The target is the T2SS substrate NttA domain-containing protein from Methylovulum psychrotolerans.

Target sequence: MKFRFFLGVIGLLLMQAAQANEVSGKQWKAMIITHFPPAFCEDDSYFRQCLKLSSNVCQKAALSATKTCLTTLKERIPTTFTSKEQATEVGTMLGKCVGLSLDLKFAHQKSADSQCADASNWEQ

Starting minibinder: DIPFLRTLIRTADEKIAEGDADAQDHYDNNDMNSPAAQEQYKAYQRGGRYIRAKRQELQEELDAALAQ

Modelled complex:
């Protein structure tokens, strides 16, 4: 599981929204689409540094990957999320899907630096 | 989640095929005595190895899920 550190950050954002109230699947998807691209593409992120992406290229690719991954996981997104654990589980799968999509799309320009060999090196 | 892992593996296989085709196209359409063309070809090779390694990790996760 090479994306757990990003899922930790993303999970905190989702937990904040889920702690407030029950969240519809539609509202949850809207929050994901709004928040995943900037979260994956922070200036010091693995995706910006190791895949050598500008903010604009990174955010466009992350948005496209997010939408594709939401379709992939559509059967796991209920009409209403009724627990934080359910929302976190689906968010974790989604983050793995998006992170992998970015990794695979830009694999041919990935830095050879040893810090870039494992994305887990980029989160505490 | 077996269907999810199968979808990720299919995505990796598509990227392997795309990368292999791009590498071959580069080899066929460039002067491979050129250092710049050689370095680009090495980048294709590194990317292909990376994607294959990721596919292998996904396959191991799938095999573990199927064994449960």
């Amino acid at each position: 599981m090479k994306f757990r550190f990003f899922l930790g950050v993303i999970g905190l954002l989702l937990m904040q929204a889920a702690q407030a109230n029950e969240v519809s699947g539609k509202q949850w998807k809207a929050m994901i689409i709004t928040h995943f691209p900037p979260a994956f593409c922070e200036d010091d992120s693995y995706f910006r540094q190791c895949l050598k992406l500008s903010s604009n290229v990174c955010q466009k690719a992350a948005l496209s990957a997010t939408k594709t991954c939401l379709t992939t996981l559509k059967e796991r997104i209920p009409t209403t999320f009724t627990s934080k654990e359910q929302a976190t589980e689906v968010g974790t799968m989604l983050g793995k899907c998006v992170g992998l999509s970015l990794d695979l799309k830009f694999a041919h320009q990935k830095s050879a630096d040893s810090q870039c060999a494992d994305a887990s090196n980029w989160e505490q | 989640d077996i269907p999810f892992l199968r979808t990720l593996i299919r995505t990796a296989d598509e990227k392997i095929a795309e990368g292999d085709a791009d590498a071959q196209d580069h080899y066929d359409n460039n002067d491979m005595n050129s250092p710049a063309a050689q370095e680009q070809y090495k980048a294709y090779q590194r990317g292909g190895r990376y994607i294959r390694a990721k596919r292998q990790e996904l396959q191991e996760e799938l095999d573990a899920a199927l064994a449960q």

All structures and changes in binding here are computed predictions, not measurements.

Q: The binder's Ile51, in helix 2, rests against target Leu104 and Ala107, and its Glu61 forms a salt bridge with target Lys96. Do Ile51Tyr and Glu61Asp make it stickier?

A: No, it is predicted to be far less sticky, and both edits are dropped. No reliable bound structure emerges. Tyrosine may be too bulky or aspartate too short, but the pair hides which matters.

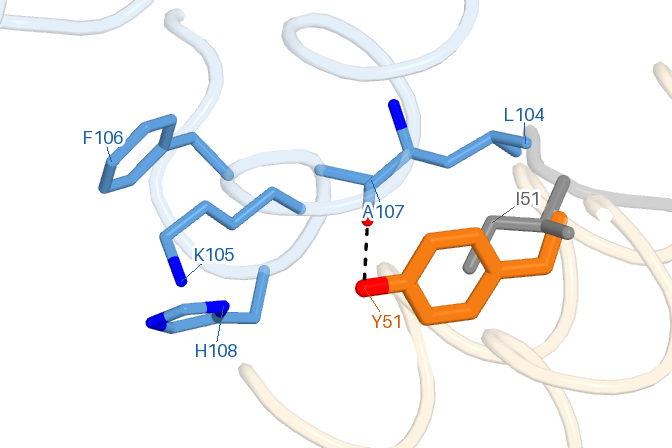
Ile51Tyr beside target Leu104, Ala107 and His108, with the old side chain gray, the new one orange and target residues blue. Here and below, any dashes link polar atoms that lie close in one sampled model; the text counts only contacts that most of the models share.

Q: The binder's Glu57, in helix 2, has no lasting contact with the target. Does Glu57Met compromise recognition?

A: Yes, predicted recognition suffers, so Glu57 stays. Methionine finds no lasting partner either, and the contacts leave the loss unexplained.

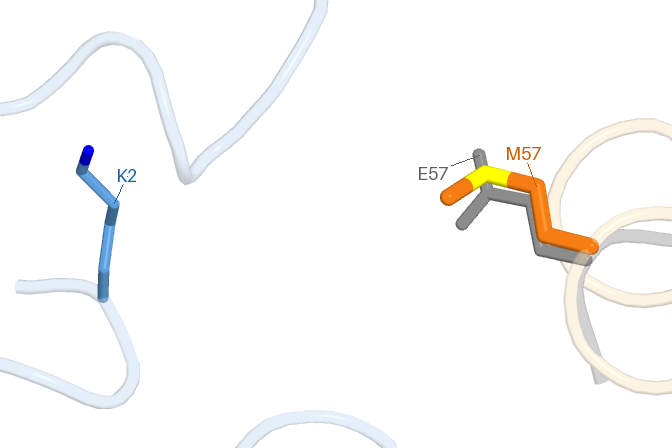
Glu57Met with target Lys2.

Q: The binder's Thr7, in helix 1, lies against target Thr72. Its Tyr50, in helix 2, hydrogen-bonds to target Asp103 and leans on that residue and Lys110. With Thr7Ile and Tyr50His, is binding tightened or loosened?

A: Greatly tightened, by the look of the prediction, making this the best design so far. Ile7 still meets Thr72, while His50 keeps the hydrogen bond and touches target Ala107 and Lys110. Binder Thr11 gains target Leu100, and binder Phe4 trades target Cys97 for Lys96. A greasier side chain at 7 and a smaller ring at 50 may seat the helices better, though neither edit can be credited alone.

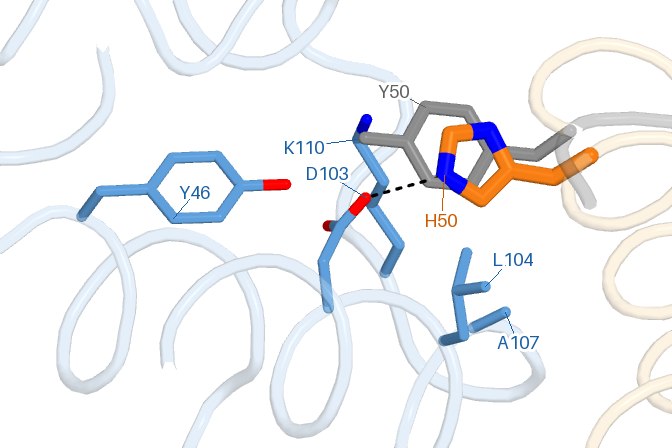
Tyr50His among target Asp103, Leu104, Ala107 and Lys110.

Q: The binder's Ala12, in helix 1, just grazes target Leu104. Does Ala12Val compromise binding relative to the best design so far?

A: Yes, severely in the model, and alanine is kept. Valine reaches target Leu100 and Leu104, but binder Ile7, Thr11 and Tyr44 all lose packing contacts. The branched side chain probably acts as a wedge, pushing other residues off the surface.

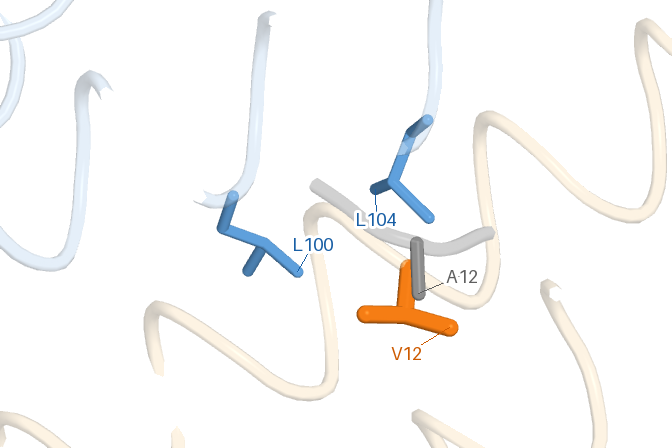
Ala12Val beside target Leu100 and Leu104.

Q: Asp1, at the binder's N-terminal tip, forms a salt bridge with target Arg76. What's the binding verdict on Asp1Phe?

A: Unfavorable: much weaker predicted binding, so the edit is discarded. The model cannot place this variant reliably. Phenylalanine has no charge to offer arginine, which suggests that the salt bridge helps anchor the binder.

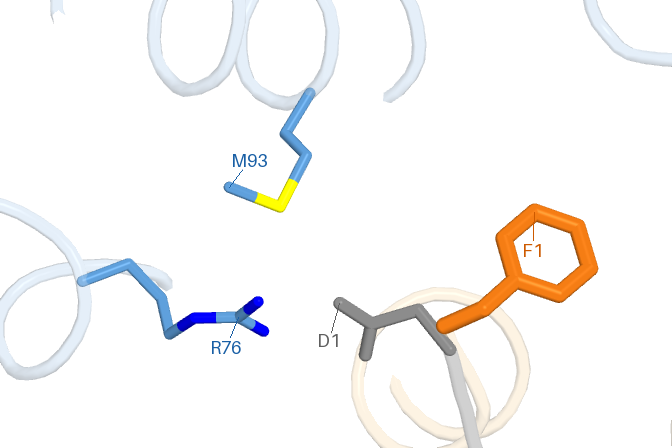
Asp1Phe, laid onto the earlier design's pose, with target Arg76 and Met93.

Q: The binder's Thr11, in helix 1, sits against target Leu100. Would you expect Thr11Ile to improve, impair or maintain binding?

A: It is predicted to improve it, and this becomes the best design so far. Ile11 meets the same leucine, although binder Leu8 loses target Cys97. Replacing a polar hydroxyl with hydrocarbon plausibly suits this nonpolar partner, so a contact can get better without the partner changing.

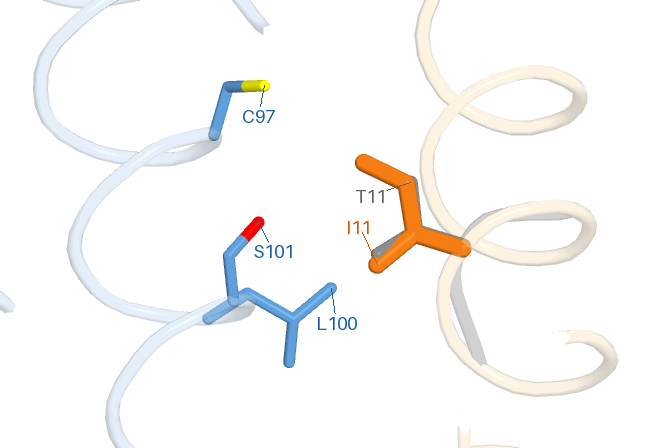
Thr11Ile near target Cys97, Leu100 and Ser101.

Q: The binder's Tyr44, in helix 2, lies against target His108. Does Tyr44Phe make the binder stickier?

A: No, it is modelled as about equally sticky, and tyrosine stays. Phenylalanine keeps the His108 contact, so the hydroxyl appears dispensable.

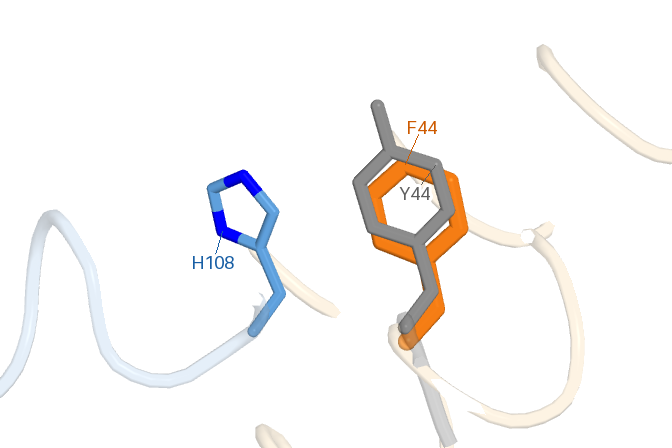
Tyr44Phe beside target His108.

Q: The binder's Gly47, in helix 2, only brushes target Ala107 and His108. Does Gly47Leu compromise recognition?

A: Yes, predicted recognition falls sharply, and the edit is set aside. Leucine presses on both residues, but binder Lys15, Tyr44 and Ile51 lose target Lys105, His108 and Ala107, respectively. Binder Asp1 also nears the like-charged target Glu89. The helix probably lies too close here to fit a side chain without shifting.

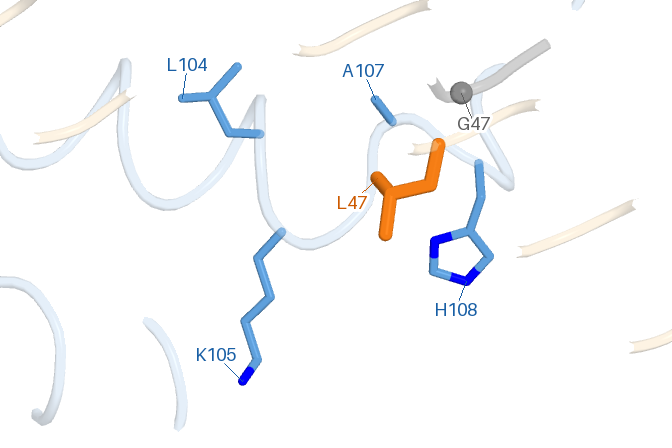
Gly47Leu among target Leu104, Lys105, Ala107 and His108.

Q: The binder's Phe4, in helix 1, nestles against target Leu73, Met93 and Lys96. With Phe4Leu, is binding tightened or loosened?

A: Seemingly neither, in the prediction, so Phe4 remains. Leucine keeps only Met93, while binder Leu8 regains target Cys97. That small rearrangement may make up for the lost ring.

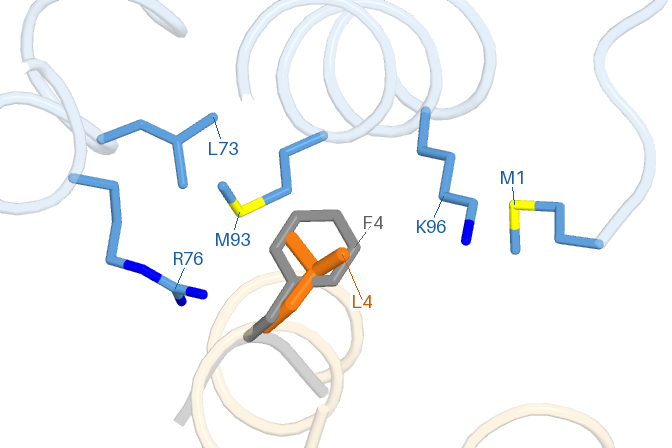
Phe4Leu with target Leu73, Arg76, Met93 and Lys96.

Q: Return to the binder's Gly47 and its light touch on target Ala107 and His108. Does Gly47Pro compromise binding relative to the best design so far?

A: Yes, computed binding is far weaker, and glycine stays. Like leucine, proline contacts both residues while binder Lys15 and Tyr44 lose contacts and Asp1 approaches target Glu89. Proline can distort a helix, but the shared pattern points to lack of room.

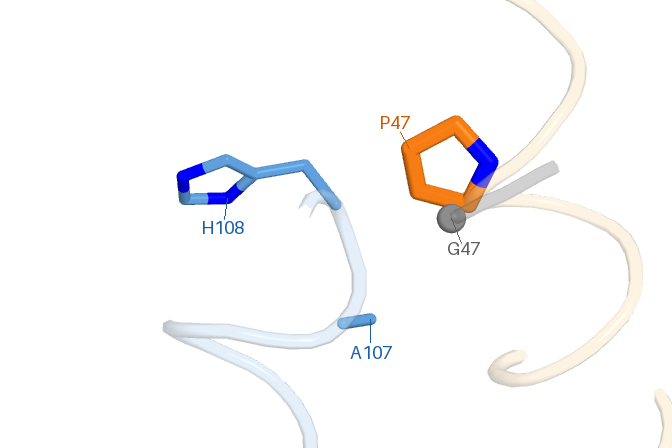
Gly47Pro beside target Ala107 and His108.

Q: The binder's Lys15, in helix 1, lies along target Leu104 and Lys105, and its Gln40, in helix 2, skims target His108. What's the verdict on Lys15Ser with Gln40Lys?

A: Indifferent: no real change in predicted binding, so neither is adopted. Ser15 keeps only Leu104, and Lys40 has no regular partner. The lost contacts seem minor, unless the edits offset each other.

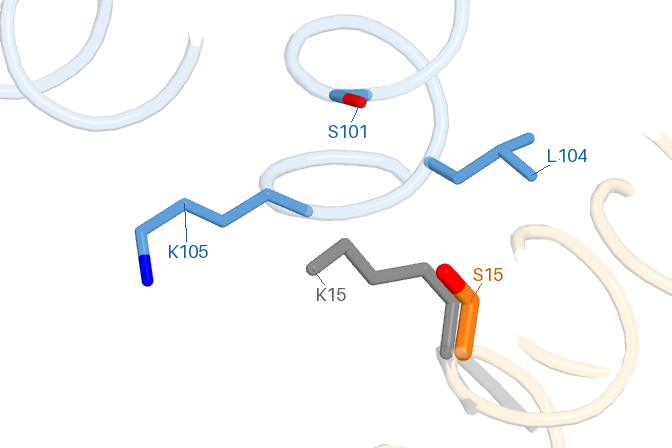
Lys15Ser near target Ser101, Leu104 and Lys105.

Q: The binder's Glu61, in helix 2, now rests against target Met1. Would you expect Glu61Gln to improve, impair or maintain binding?

A: It likely maintains it, according to the model, and Glu61 is retained. Glutamine holds no consistent contact, so neither the charge nor the touch on Met1 seems essential.

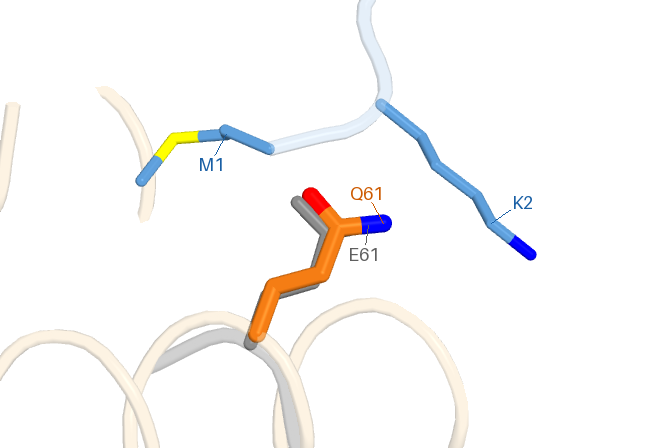
Glu61Gln with target Met1 and Lys2.

Q: The binder's Glu57 still has no regular partner on the target. Does Glu57Ala make the binder stickier?

A: No, predicted stickiness is about the same, and the edit is not kept. Alanine makes no lasting contact either. Since it also removes the charge, charge loss alone is unlikely to explain the earlier methionine result.

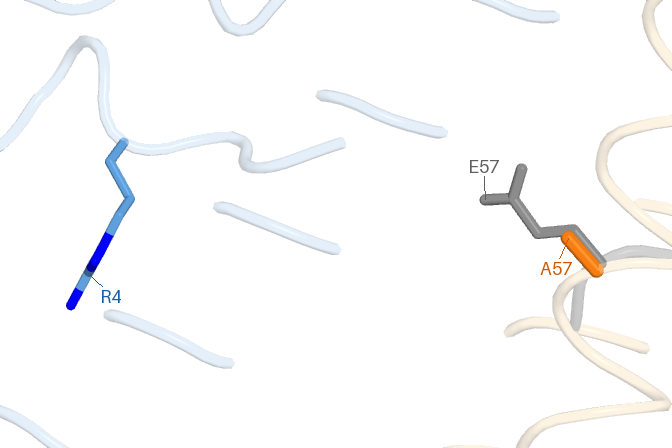
Glu57Ala with target Arg4.

Q: In the binder's helix 2, Ile51 touches target Leu104 and Ala107, and Lys54 touches target Leu100 and Leu104. Do Ile51Lys and Lys54Trp compromise recognition?

A: Yes, recognition is predicted to weaken, and both are dropped. Each keeps its old partners, and Trp54 adds target Met1, Lys2 and Phe3, plus a hydrogen bond to Asp103. However, binder Ile11 loses target Leu100, and binder Lys15 loses target Lys105. A charge on a nonpolar patch or crowding by tryptophan could each outweigh the added contacts.

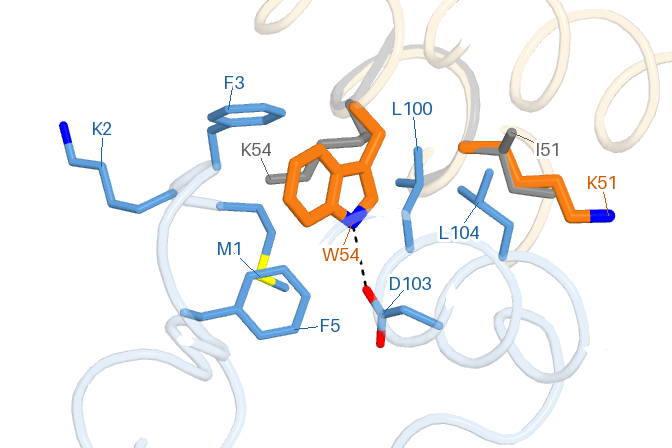
Lys54Trp and Ile51Lys with target Met1, Lys2, Phe3, Leu100, Asp103 and Leu104.

Q: The binder's Asp1 pairs with target Arg76, while its Glu57 has no fixed partner. With Asp1Met and Glu57Gln, is binding tightened or loosened?

A: Much loosened, going by the prediction, so neither carries forward. Neither new residue holds on to the target. The missing salt bridge is the likelier cause, given Asp1Phe, though this round cannot separate the edits.

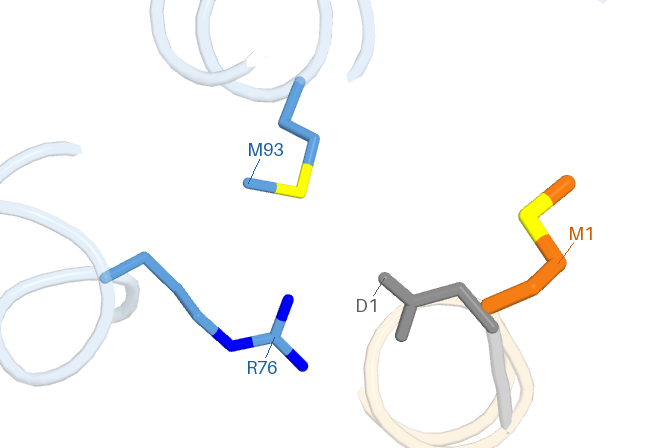
Asp1Met with target Arg76 and Met93.

Q: The binder's Gln40 and Ala43, in helix 2, both skim target His108. Do Gln40Met and Ala43Gln compromise binding relative to the best design so far?

A: No, the variant is predicted to match it, and the design stays unchanged. Met40 has no persistent contact, and Gln43 still only grazes His108. Both positions probably lie at the rim, where there is room to vary.

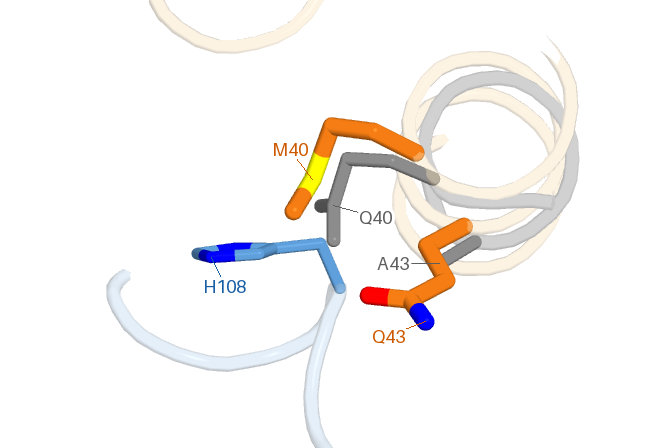
Ala43Gln and Gln40Met near target His108.

Q: The binder's Ile51 sits against target Leu104 and Ala107. What's the binding verdict on Ile51Val?

A: Indifferent: predicted binding hardly changes, and isoleucine stays. Valine gives up Ala107 but keeps Leu104, suggesting that a smaller nonpolar side chain suffices.

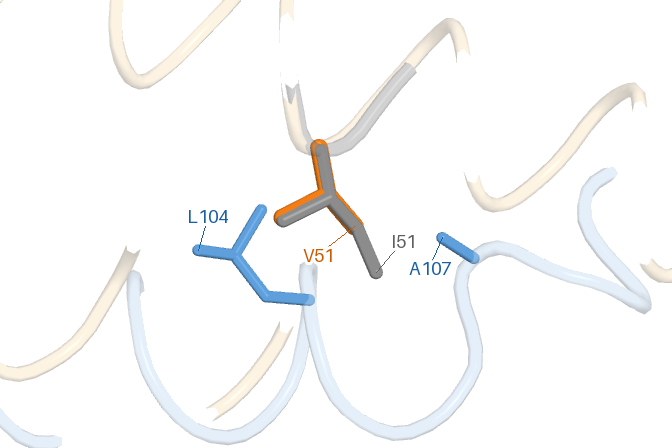
Ile51Val beside target Leu104 and Ala107.

Q: The binder's Asp1 forms its salt bridge with target Arg76, and its Glu61 touches target Met1. Would you expect Asp1Tyr with Glu61Asp to improve, impair or maintain binding?

A: The pair is predicted to impair it greatly and is discarded. Neither new residue keeps a stable contact, and binder Ile11 loses target Leu100. Losing the salt bridge again fits the outcome, but Glu61Asp, never tried alone, may contribute.

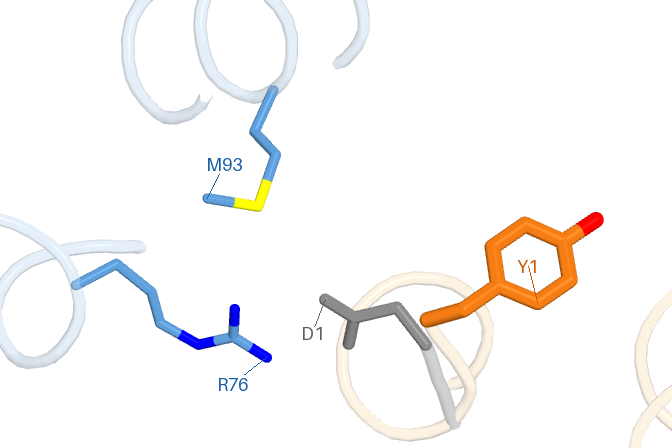
Asp1Tyr with target Arg76 and Met93.

The best design overall carries Thr7Ile, Tyr50His and Thr11Ile. It is predicted to bind far better than the starting design, with a confidently modelled interface.

Final sequence: DIPFLRILIRIADEKIAEGDADAQDHYDNNDMNSPAAQEQYKAYQRGGRHIRAKRQELQEELDAALAQ

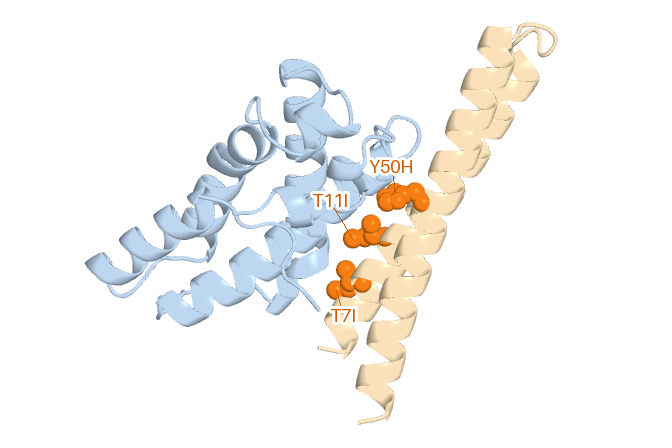
The whole final complex, with the target pale blue, the binder pale orange and side chains that differ from the start as orange spheres.

So what does this target want? The predictions favor an aspartate at binder position 1 facing target Arg76, followed by a nonpolar stripe along helix 1: phenylalanine or leucine at 4 against target Met93, isoleucine at 7 against Thr72, and Leu8 and Ile11 against Leu100.

On helix 2, they favor an aromatic ring at 44 against target His108, histidine at 50 hydrogen-bonding to Asp103, and isoleucine or valine at 51 beside Lys54, both covering Leu104. The evidence for Ile7 and His50 comes only from the pair. Binder positions 15, 40, 43 and 61 tolerate some change.

The predictions argue against removing the charge at binder position 1, placing methionine at 57, or enlarging Ala12 and Gly47, where new contacts come at the expense of established ones.